Engineer: A strand tyrosine sits amid the site that this 80-residue minibinder covers on a DUF4402 domain-containing protein from an Alphaproteobacteria bacterium.

The target is: MRKYFLLSAVALLAATNVNATYQAQDELVVNAEVAYAVDLNCSALDFGKIIMKVNPTQDSTVTIFDGVDGFTGDILDVQGGNQATCDSDKMNSTIGTAEDTSVVLSHESTADKLSATITQTYDNWFGGTLTIPAGSPSGKYTGTTTVTVTFE

The starting binder is: HEREKIAKIKRIIRRAKKRLKEFEKKFRKNSPGEKEEEVKAKIKKRKKRVKKALKKFLKLLFPDIDDDVIDKLVDEFLDS

Modelled complex:
């Protein structure tokens, strides 16, 4: 325990207060938070193969909560599809949360795009809703996004 | 037909309830030594988020079913 090191500097400075100089001292609280990204290993969110009516006239949707749970609009059937699951050691022992986000899916050969929302459903599962505008060309649509999981 | 849609809604909710029980079991296994009251609070918070998401998705899937009916079904069956 060092009981004398605080006396030498402060006492000398306090003795020079003759020129109407005012000294005020208080503890400045300094805080910092260092956070690290968690390594996540996620499977793909796959909306499946979507079979459309020949001449769609409205927006159509596919919804995944626990697998493909349904579809609306001018869709005849959805084949396959699956929710994403993400794994991390931290998700096994803490509660992680992710806010809803969106992703743009690009057509394999045209400039056409689809949009999807992404929603955390269970602890490490991600579902969402894909929207398909009327007139969207057939083919494969893919996109990527970053899922940000906040641990408490 | 509304009766068939209600039956499908109930099936989706039952599946979600099963998944939440699986989550709770996994979470408790991975949280040895935590106080029971803290574990319960964390599970309750996650169940609330899942309930909110499920209500949103069911309303999108069944726009012709009254939102109040969907809300009640989710609350009654998921919380029971």
């Amino acid at each position: 325990m060092r009981k004398y090191f605080l006396l030498s500097a402060v006492a000398l400075l306090a003795a020079t207060n003759v020129n109407a100089t005012y000294q005020a001292q208080d503890e400045l609280v300094v805080n910092a938070e260092v956070a690290y990204a968690v390594d996540l290993n996620c499977s793909a969110l796959d909306f499946g193969k979507i079979i459309m009516k020949v001449n769609p006239t409205q927006d159509s949707t596919v919804t995944i909560f626990d697998g493909v749970d349904g579809f609306t609009g001018d869709i005849l059937d959805v084949q396959g599809g699956n929710q994403a699951t993400c794994d991390s050691d931290k998700m096994n022992s803490t509660i992680g949360t992710a806010e809803d986000t969106s992703v743009v899916l690009s057509h394999e050969s045209t400039a056409d795009k689809l949009s999807a929302t992404i929603t955390q459903t269970y602890d490490n599962w991600f579902g969402g809703t894909l929207t398909i505008p009327a007139g969207s060309p057939s083919g494969k649509y893919t996109g990527t996004t970053t899922v940000t999981v906040t641990f408490e | 037909h509304e009766r068939e849609k209600i039956a499908k809604i109930k099936r989706i909710i039952r599946r979600a309830k099963k998944r939440l029980k699986e989550f709770e079991k996994k979470f408790r296994k991975n949280s040895p030594g935590e106080k029971e009251e803290e574990v319960k609070a964390k599970i309750k918070k996650r169940k609330k988020r899942v309930k909110k998401a499920l209500k949103k998705f069911l309303k999108l899937l069944f726009p012709d079913i009254d939102d109040d009916v969907i809300d009640k079904l989710v609350d009654e069956f998921l919380d029971s």

Analyst: All structures and changes in binding here are predictions, not measurements. Each step is compared with the parent sequence, meaning the best design so far.

Engineer: The binder's Ile43, in helix 2, has no steady target contact. What is the expected binding outcome of Ile43Lys?

Analyst: Probably much improved binding, so the swap enters the parent sequence. Lys43 has no steady contact either, but the binder's Phe23 shifts from target Ile95 to Tyr122 and Trp125. The benefit may be indirect, through how the helices settle.

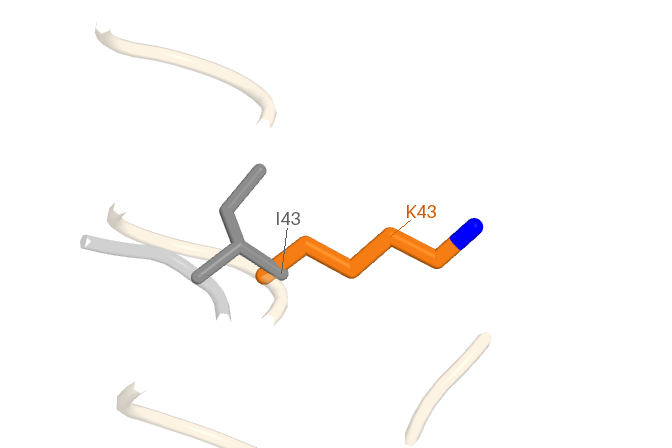
Ile43Lys is shown with the old side chain gray and the new orange; target residues, blue in close-ups, are too distant to appear. Dashes in these pictures mark polar contacts in a single prediction; some don't hold up in repeat predictions, and the text doesn't count them.

Engineer: In helix 1, Ala16 grazes target Phe65 and Tyr122, and Asn30 grazes Asn92. How does Ala16Ile + Asn30Tyr change affinity?

Analyst: It probably lowers it, so neither swap stays. Ile16 presses against both target rings and Tyr30 makes only light contact, while the binder's Arg15 loses its hydrogen bond to target Asp66. Added bulk may displace the helix.

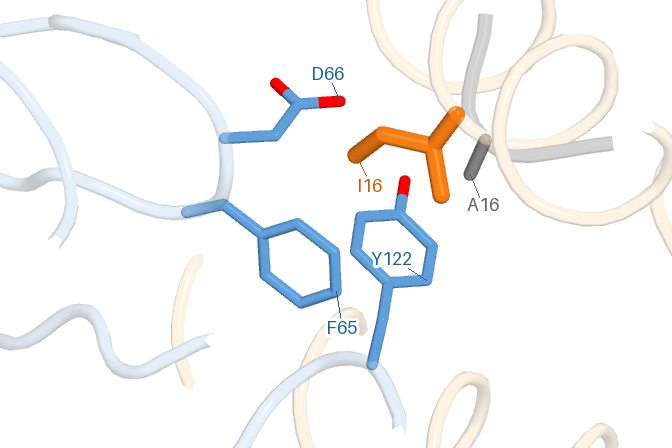
Ala16Ile is shown with target Phe65, Asp66 and Tyr122.

Engineer: Leu60, in helix 2, rests on target Thr129. Would Leu60Ile disrupt binding?

Analyst: No, predicted binding looks undisturbed, and the parent sequence stands. Isoleucine meets the same threonine, which apparently accepts either shape.

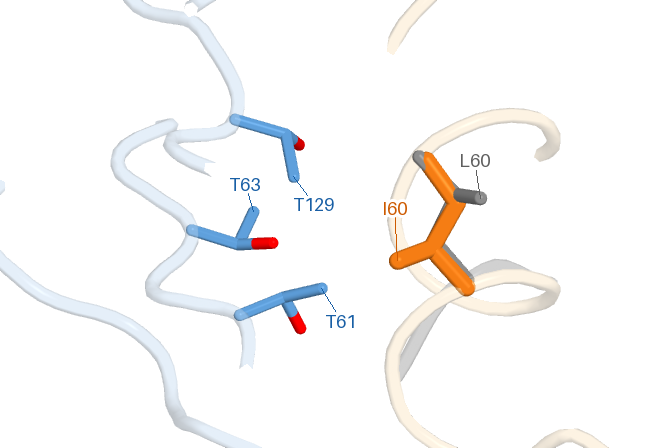
Leu60Ile is shown with target Thr61, Thr63 and Thr129.

Engineer: Arg15, in helix 1, forms salt bridges with target Asp66 and Asp69. Phe57, in helix 2, lies against target Thr63, Phe65, Thr119 and Gly128. Is Arg15His + Phe57Val worse at binding than the parent sequence?

Analyst: Yes, it is predicted to be far worse and is dropped. His15 hydrogen-bonds to Asp66 without either salt bridge, and Val57 no longer reaches Thr119 or Gly128. Either loss could be responsible.

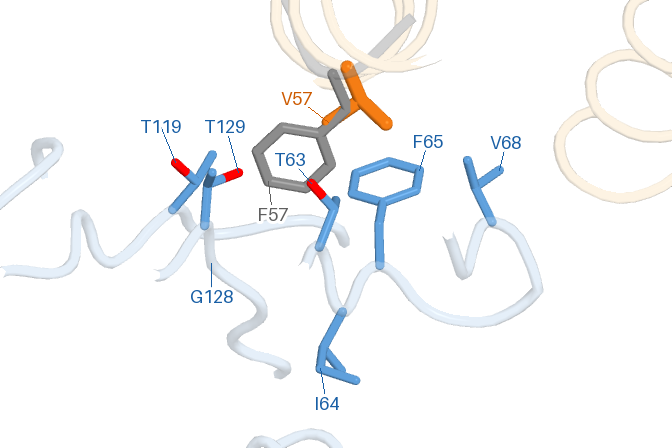
Phe57Val is shown with target Thr63, Phe65, Val68, Thr119 and Gly128.

Engineer: The binder's loop residue Ser31 has no lasting contact, while Arg49, in helix 2, hydrogen-bonds to target Gln120 and the Gly96 backbone. Say whether Ser31Asn + Arg49Ile hurts or helps binding.

Analyst: It helps in the prediction, and both swaps carry forward. Asn31 hydrogen-bonds to the backbone of target Asn92, while Ile49 gives up arginine's hydrogen bonds but still leans on Gln120. The gain could come from the loop anchor, the nonpolar packing or both.

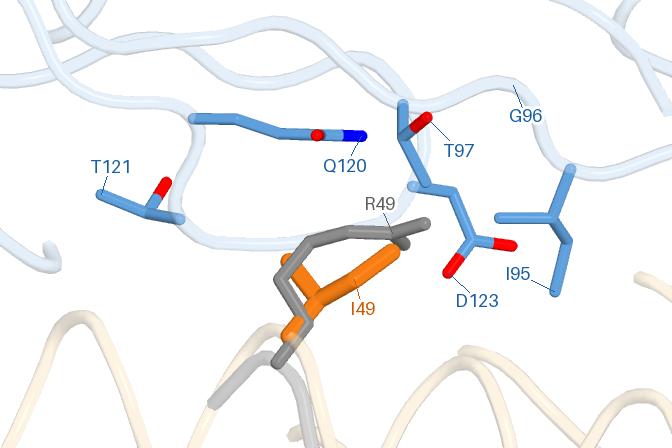
Arg49Ile is shown with target Gly96, Gln120 and Thr121.

Engineer: Arg19, in helix 1, pairs with target Asp66 and lies against Tyr122 and Trp125. Leu61, in helix 2, covers target Thr63, Asp69 and Gly70. What is the expected outcome of Arg19Lys + Leu61Arg?

Analyst: Probably greatly diminished binding, so the parent sequence stays. The binder cannot be placed reliably, which leaves no contacts to explain the result or separate the swaps.

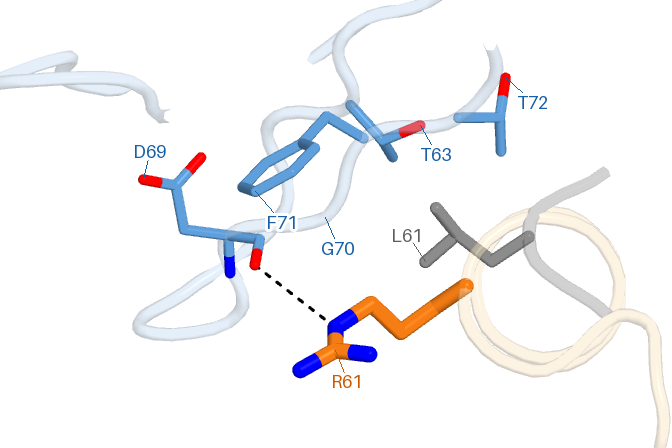
Leu61Arg is shown with target Thr63, Asp69 and Gly70.

Engineer: Phe23, in helix 1, sits against target Tyr122, Asp123 and Trp125, and the binder's Asn31 holds the target's Asn92 backbone. How does Phe23Ile + Asn31Arg change affinity?

Analyst: It probably lowers it sharply, and both are discarded. Ile23 retains only Tyr122, and Arg31 touches Asn92 without the hydrogen bond. Both anchors seem to loosen.

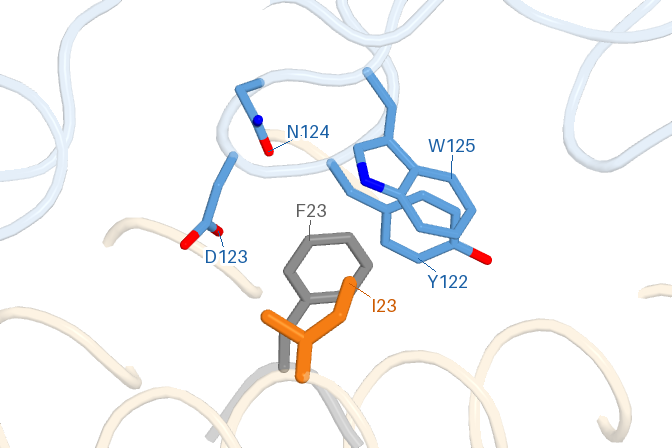
Phe23Ile is shown with target Tyr122, Asp123 and Trp125.

Engineer: The binder's Asn30 only brushes target Asn92. Would Asn30Lys disrupt binding?

Analyst: No, modelled binding looks about the same, and the swap is not adopted. Lys30 hydrogen-bonds to Asn92, but perhaps that bond only repays the cost of displacing water and ordering a flexible side chain.

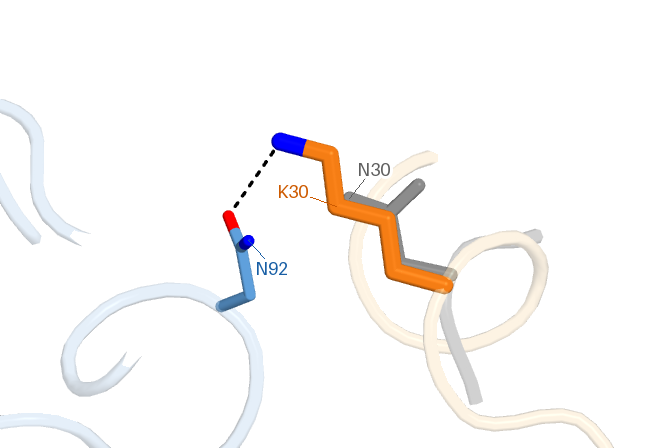
Asn30Lys is shown with target Asn92.

Engineer: Phe27, in helix 1, touches target Ser93, and the binder's Leu60 still meets Thr129. Is Phe27Met + Leu60Ile worse at binding than the parent sequence?

Analyst: No, it is predicted to be better, and both swaps are kept. Met27 lies along target Asn92, Ser93 and Thr94, while Ile60 stays on Thr129. Since Leu60Ile alone makes little difference in an earlier step, methionine is the likelier cause, perhaps because it bends to follow the loop.

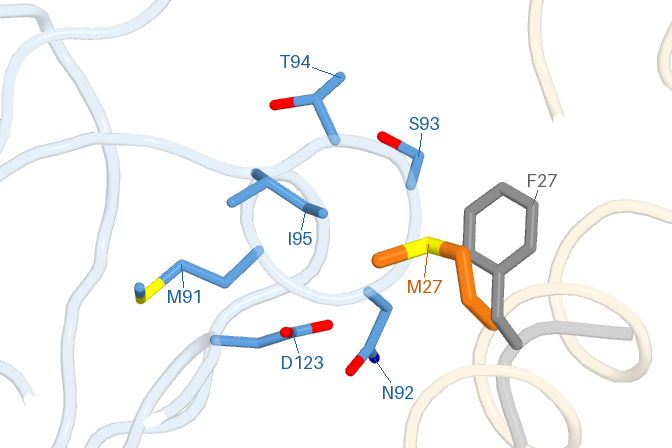
Phe27Met is shown with target Asn92, Ser93 and Thr94.

Engineer: The binder's Arg15 and Arg19 both pair with target Asp66, and Arg15 also with Asp69. Say whether Arg15Tyr + Arg19Trp hurts or helps binding.

Analyst: It is expected to hurt badly, so the arginines stay. Tyr15 just skims target Gly67, and Trp19 scarcely reaches Asp66 and Tyr122. Neutral rings presumably cannot replace positive charges at this acidic patch.

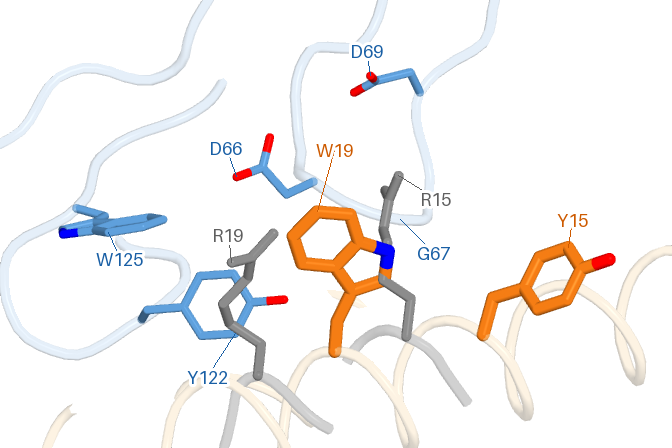
Arg15Tyr + Arg19Trp is shown with target Asp66, Gly67, Asp69, Tyr122 and Trp125.

Engineer: The binder's Phe57 now spans target Thr63, Phe65, Thr119, Thr121 and Gly128. What is the expected outcome of Phe57Asn?

Analyst: Probably much weaker binding, so phenylalanine remains. Asn57 reaches only Thr63. This lone swap suggests that these strands need a broad nonpolar cover, which also fits the earlier valine variant.

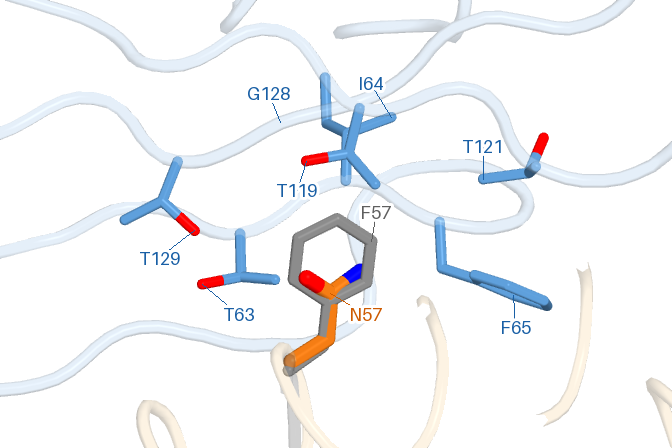
Phe57Asn is shown with target Thr63, Phe65, Thr119, Thr121 and Gly128.

Engineer: In helix 2, Ala53 and Leu54 both touch target Phe65, and Ala53 also meets Thr121. How does Ala53Val + Leu54Tyr change affinity?

Analyst: It probably lowers it greatly, and the pair is rejected. No dependable binding arrangement emerges. Both side chains grow, so crowding around Phe65 is plausible, but there are no contacts to confirm it.

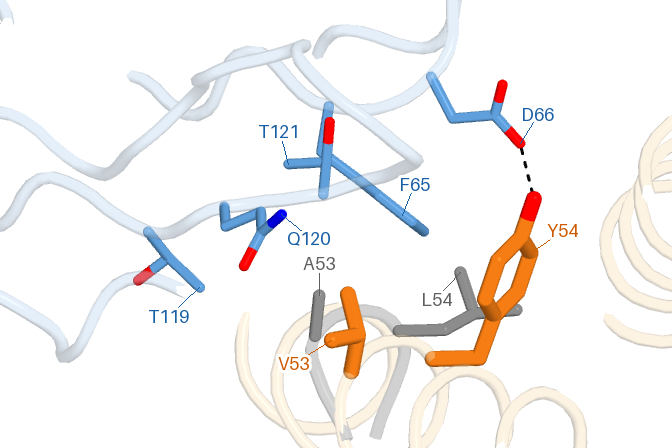
Ala53Val + Leu54Tyr is shown with target Phe65, Asp66 and Thr121.

Engineer: Would Leu54Val alone, shortening that neighbor of target Phe65, disrupt binding?

Analyst: Yes, predicted binding weakens, so leucine stays. Val54 still touches Phe65, but the binder's Ala53 loses target Phe65 and Thr121. Valine branches close to the backbone and may seat the helix less well.

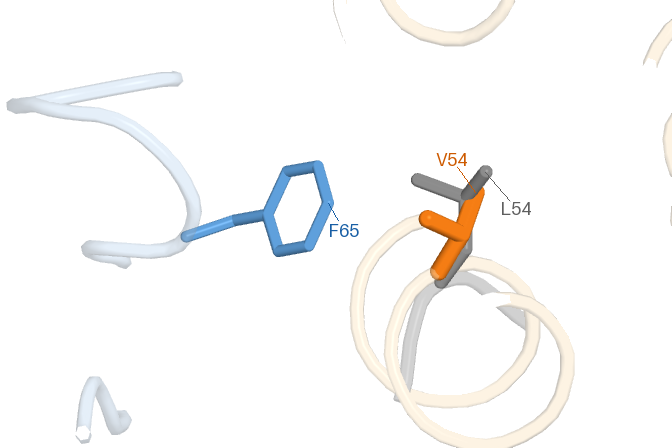
Leu54Val is shown with target Phe65.

Engineer: The binder's Leu61 lies over target Thr63, Asp69 and Gly70. Is Leu61Met worse at binding than the parent sequence?

Analyst: No, it is computed to be about equivalent, and leucine is retained. Methionine covers the same residues, probably because it is similarly sized and nonpolar.

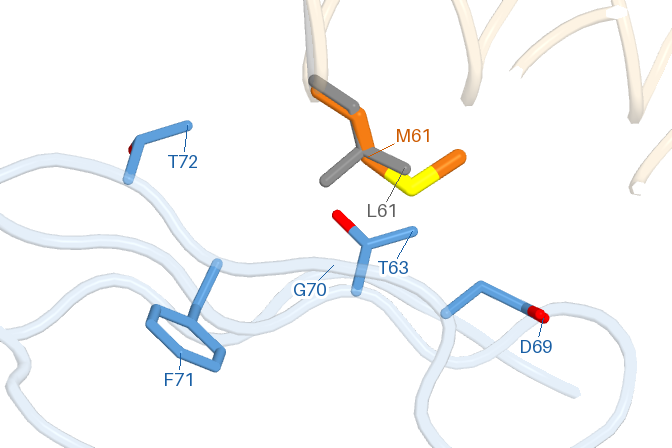
Leu61Met is shown with target Thr63, Asp69 and Gly70.

Engineer: Val50, in helix 2, rests on target Tyr122, while the binder's Arg15 bridges the two aspartates. Say whether Arg15Tyr + Val50Tyr hurts or helps binding.

Analyst: It hurts severely in the prediction, and neither swap is kept. Tyr15 trades the salt bridges for contact with target Gly67 and Val68. Tyr50 adds target Phe65 and Asp66, but the binder's Arg19 comes off Tyr122 and Trp125. The new contacts apparently cannot make up for those lost.

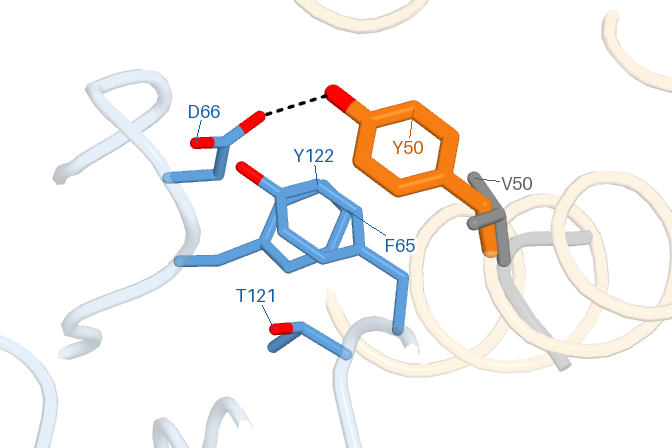
Val50Tyr is shown with target Phe65, Asp66, Thr121 and Tyr122.

Engineer: Back at the binder's Leu61, over target Thr63, Asp69 and Gly70, what is the expected outcome of Leu61Ile?

Analyst: Probably unchanged binding, so the parent sequence holds. Isoleucine keeps those contacts, as methionine does, suggesting that exact shape matters little among these nonpolar side chains.

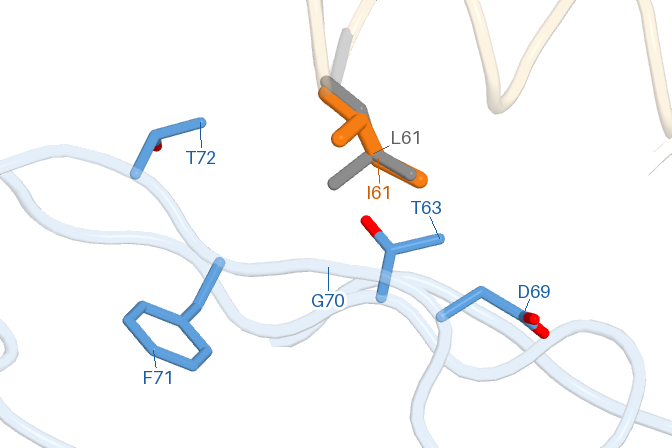
Leu61Ile is shown with target Thr63, Asp69 and Gly70.

Engineer: The binder's Phe23 contacts target Tyr122, Asp123 and Trp125. How does Phe23Asn alone change affinity?

Analyst: It probably lowers it, and the swap is set aside. Asn23 makes only glancing contact with Tyr122. Like isoleucine, it misses Asp123 and Trp125, so the ring's reach appears to matter.

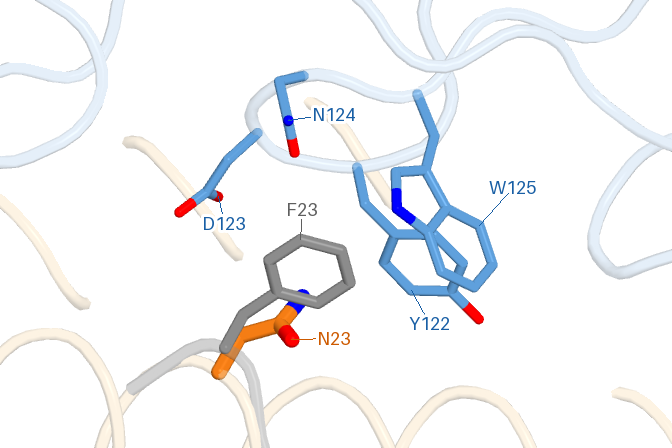
Phe23Asn is shown with target Tyr122, Asp123 and Trp125.

Engineer: Leu20, in helix 1, lightly touches target Tyr122. Lys45, in helix 2, lies against target Ile95 and hydrogen-bonds to its backbone. Would Leu20Tyr + Lys45Val disrupt binding?

Analyst: Yes, predicted binding is heavily disrupted, so both are dropped. Tyr20 settles against Tyr122, and Val45 keeps Ile95 without the hydrogen bond. The binder's Arg19 loses Tyr122, and its Arg15 loses the salt bridge to target Asp66. The new ring may crowd the arginines, though the swaps cannot be separated.

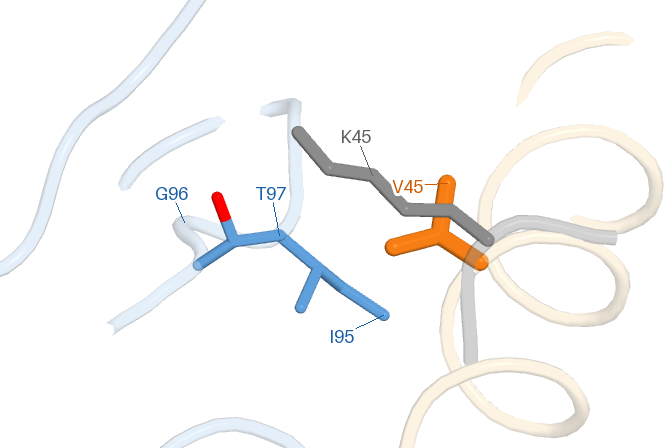
Lys45Val is shown with target Ile95, Gly96 and Thr97.

Engineer: Which design comes out best overall?

Analyst: The one carrying Phe27Met + Ser31Asn + Ile43Lys + Arg49Ile + Leu60Ile. It is predicted to bind far better than the start, with a confidently modelled interface.

Its sequence is: HEREKIAKIKRIIRRAKKRLKEFEKKMRKNNPGEKEEEVKAKKKKRKKIVKKALKKFLKILFPDIDDDVIDKLVDEFLDS

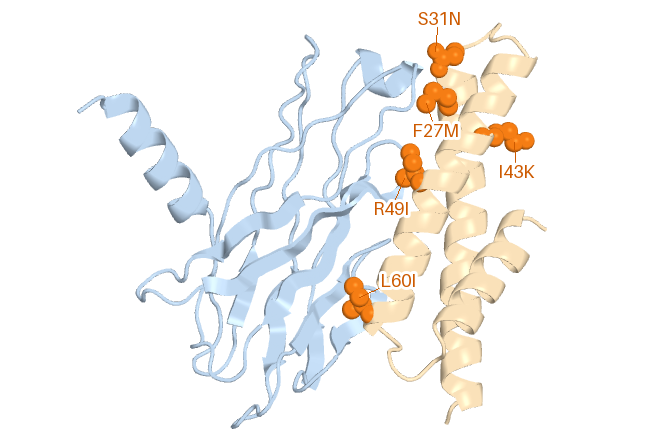
The final complex is shown with the target pale blue, the binder pale orange and side chains that differ from the start as orange spheres.

Engineer: What does this target want from a binder?

Analyst: The predictions favor positive charge at its acidic patch and broad packing on its strands. On the binder, that means Arg15 and Arg19 facing the aspartates, Phe23 against target Tyr122 and Trp125, and Phe57 beside target Phe65, supported by Leu54. Single swaps back both phenylalanines and the leucine, whereas the case for the arginines rests on paired swaps.

Along the target's Asn92 to Thr94 stretch, they favor a flexible Met27 and a hydrogen-bonding Asn31, the latter arriving together with Ile49. Binder position 43 prefers lysine to isoleucine despite having no steady contact. Position 60 accepts leucine or isoleucine, and 61 takes either or methionine.

The predictions argue against shrinking the two phenylalanines or replacing the two arginines. With less certainty, since those swaps come in pairs, they also discourage extra bulk at binder positions 16, 20, 50, 53 and 54, close to target Phe65 and Tyr122.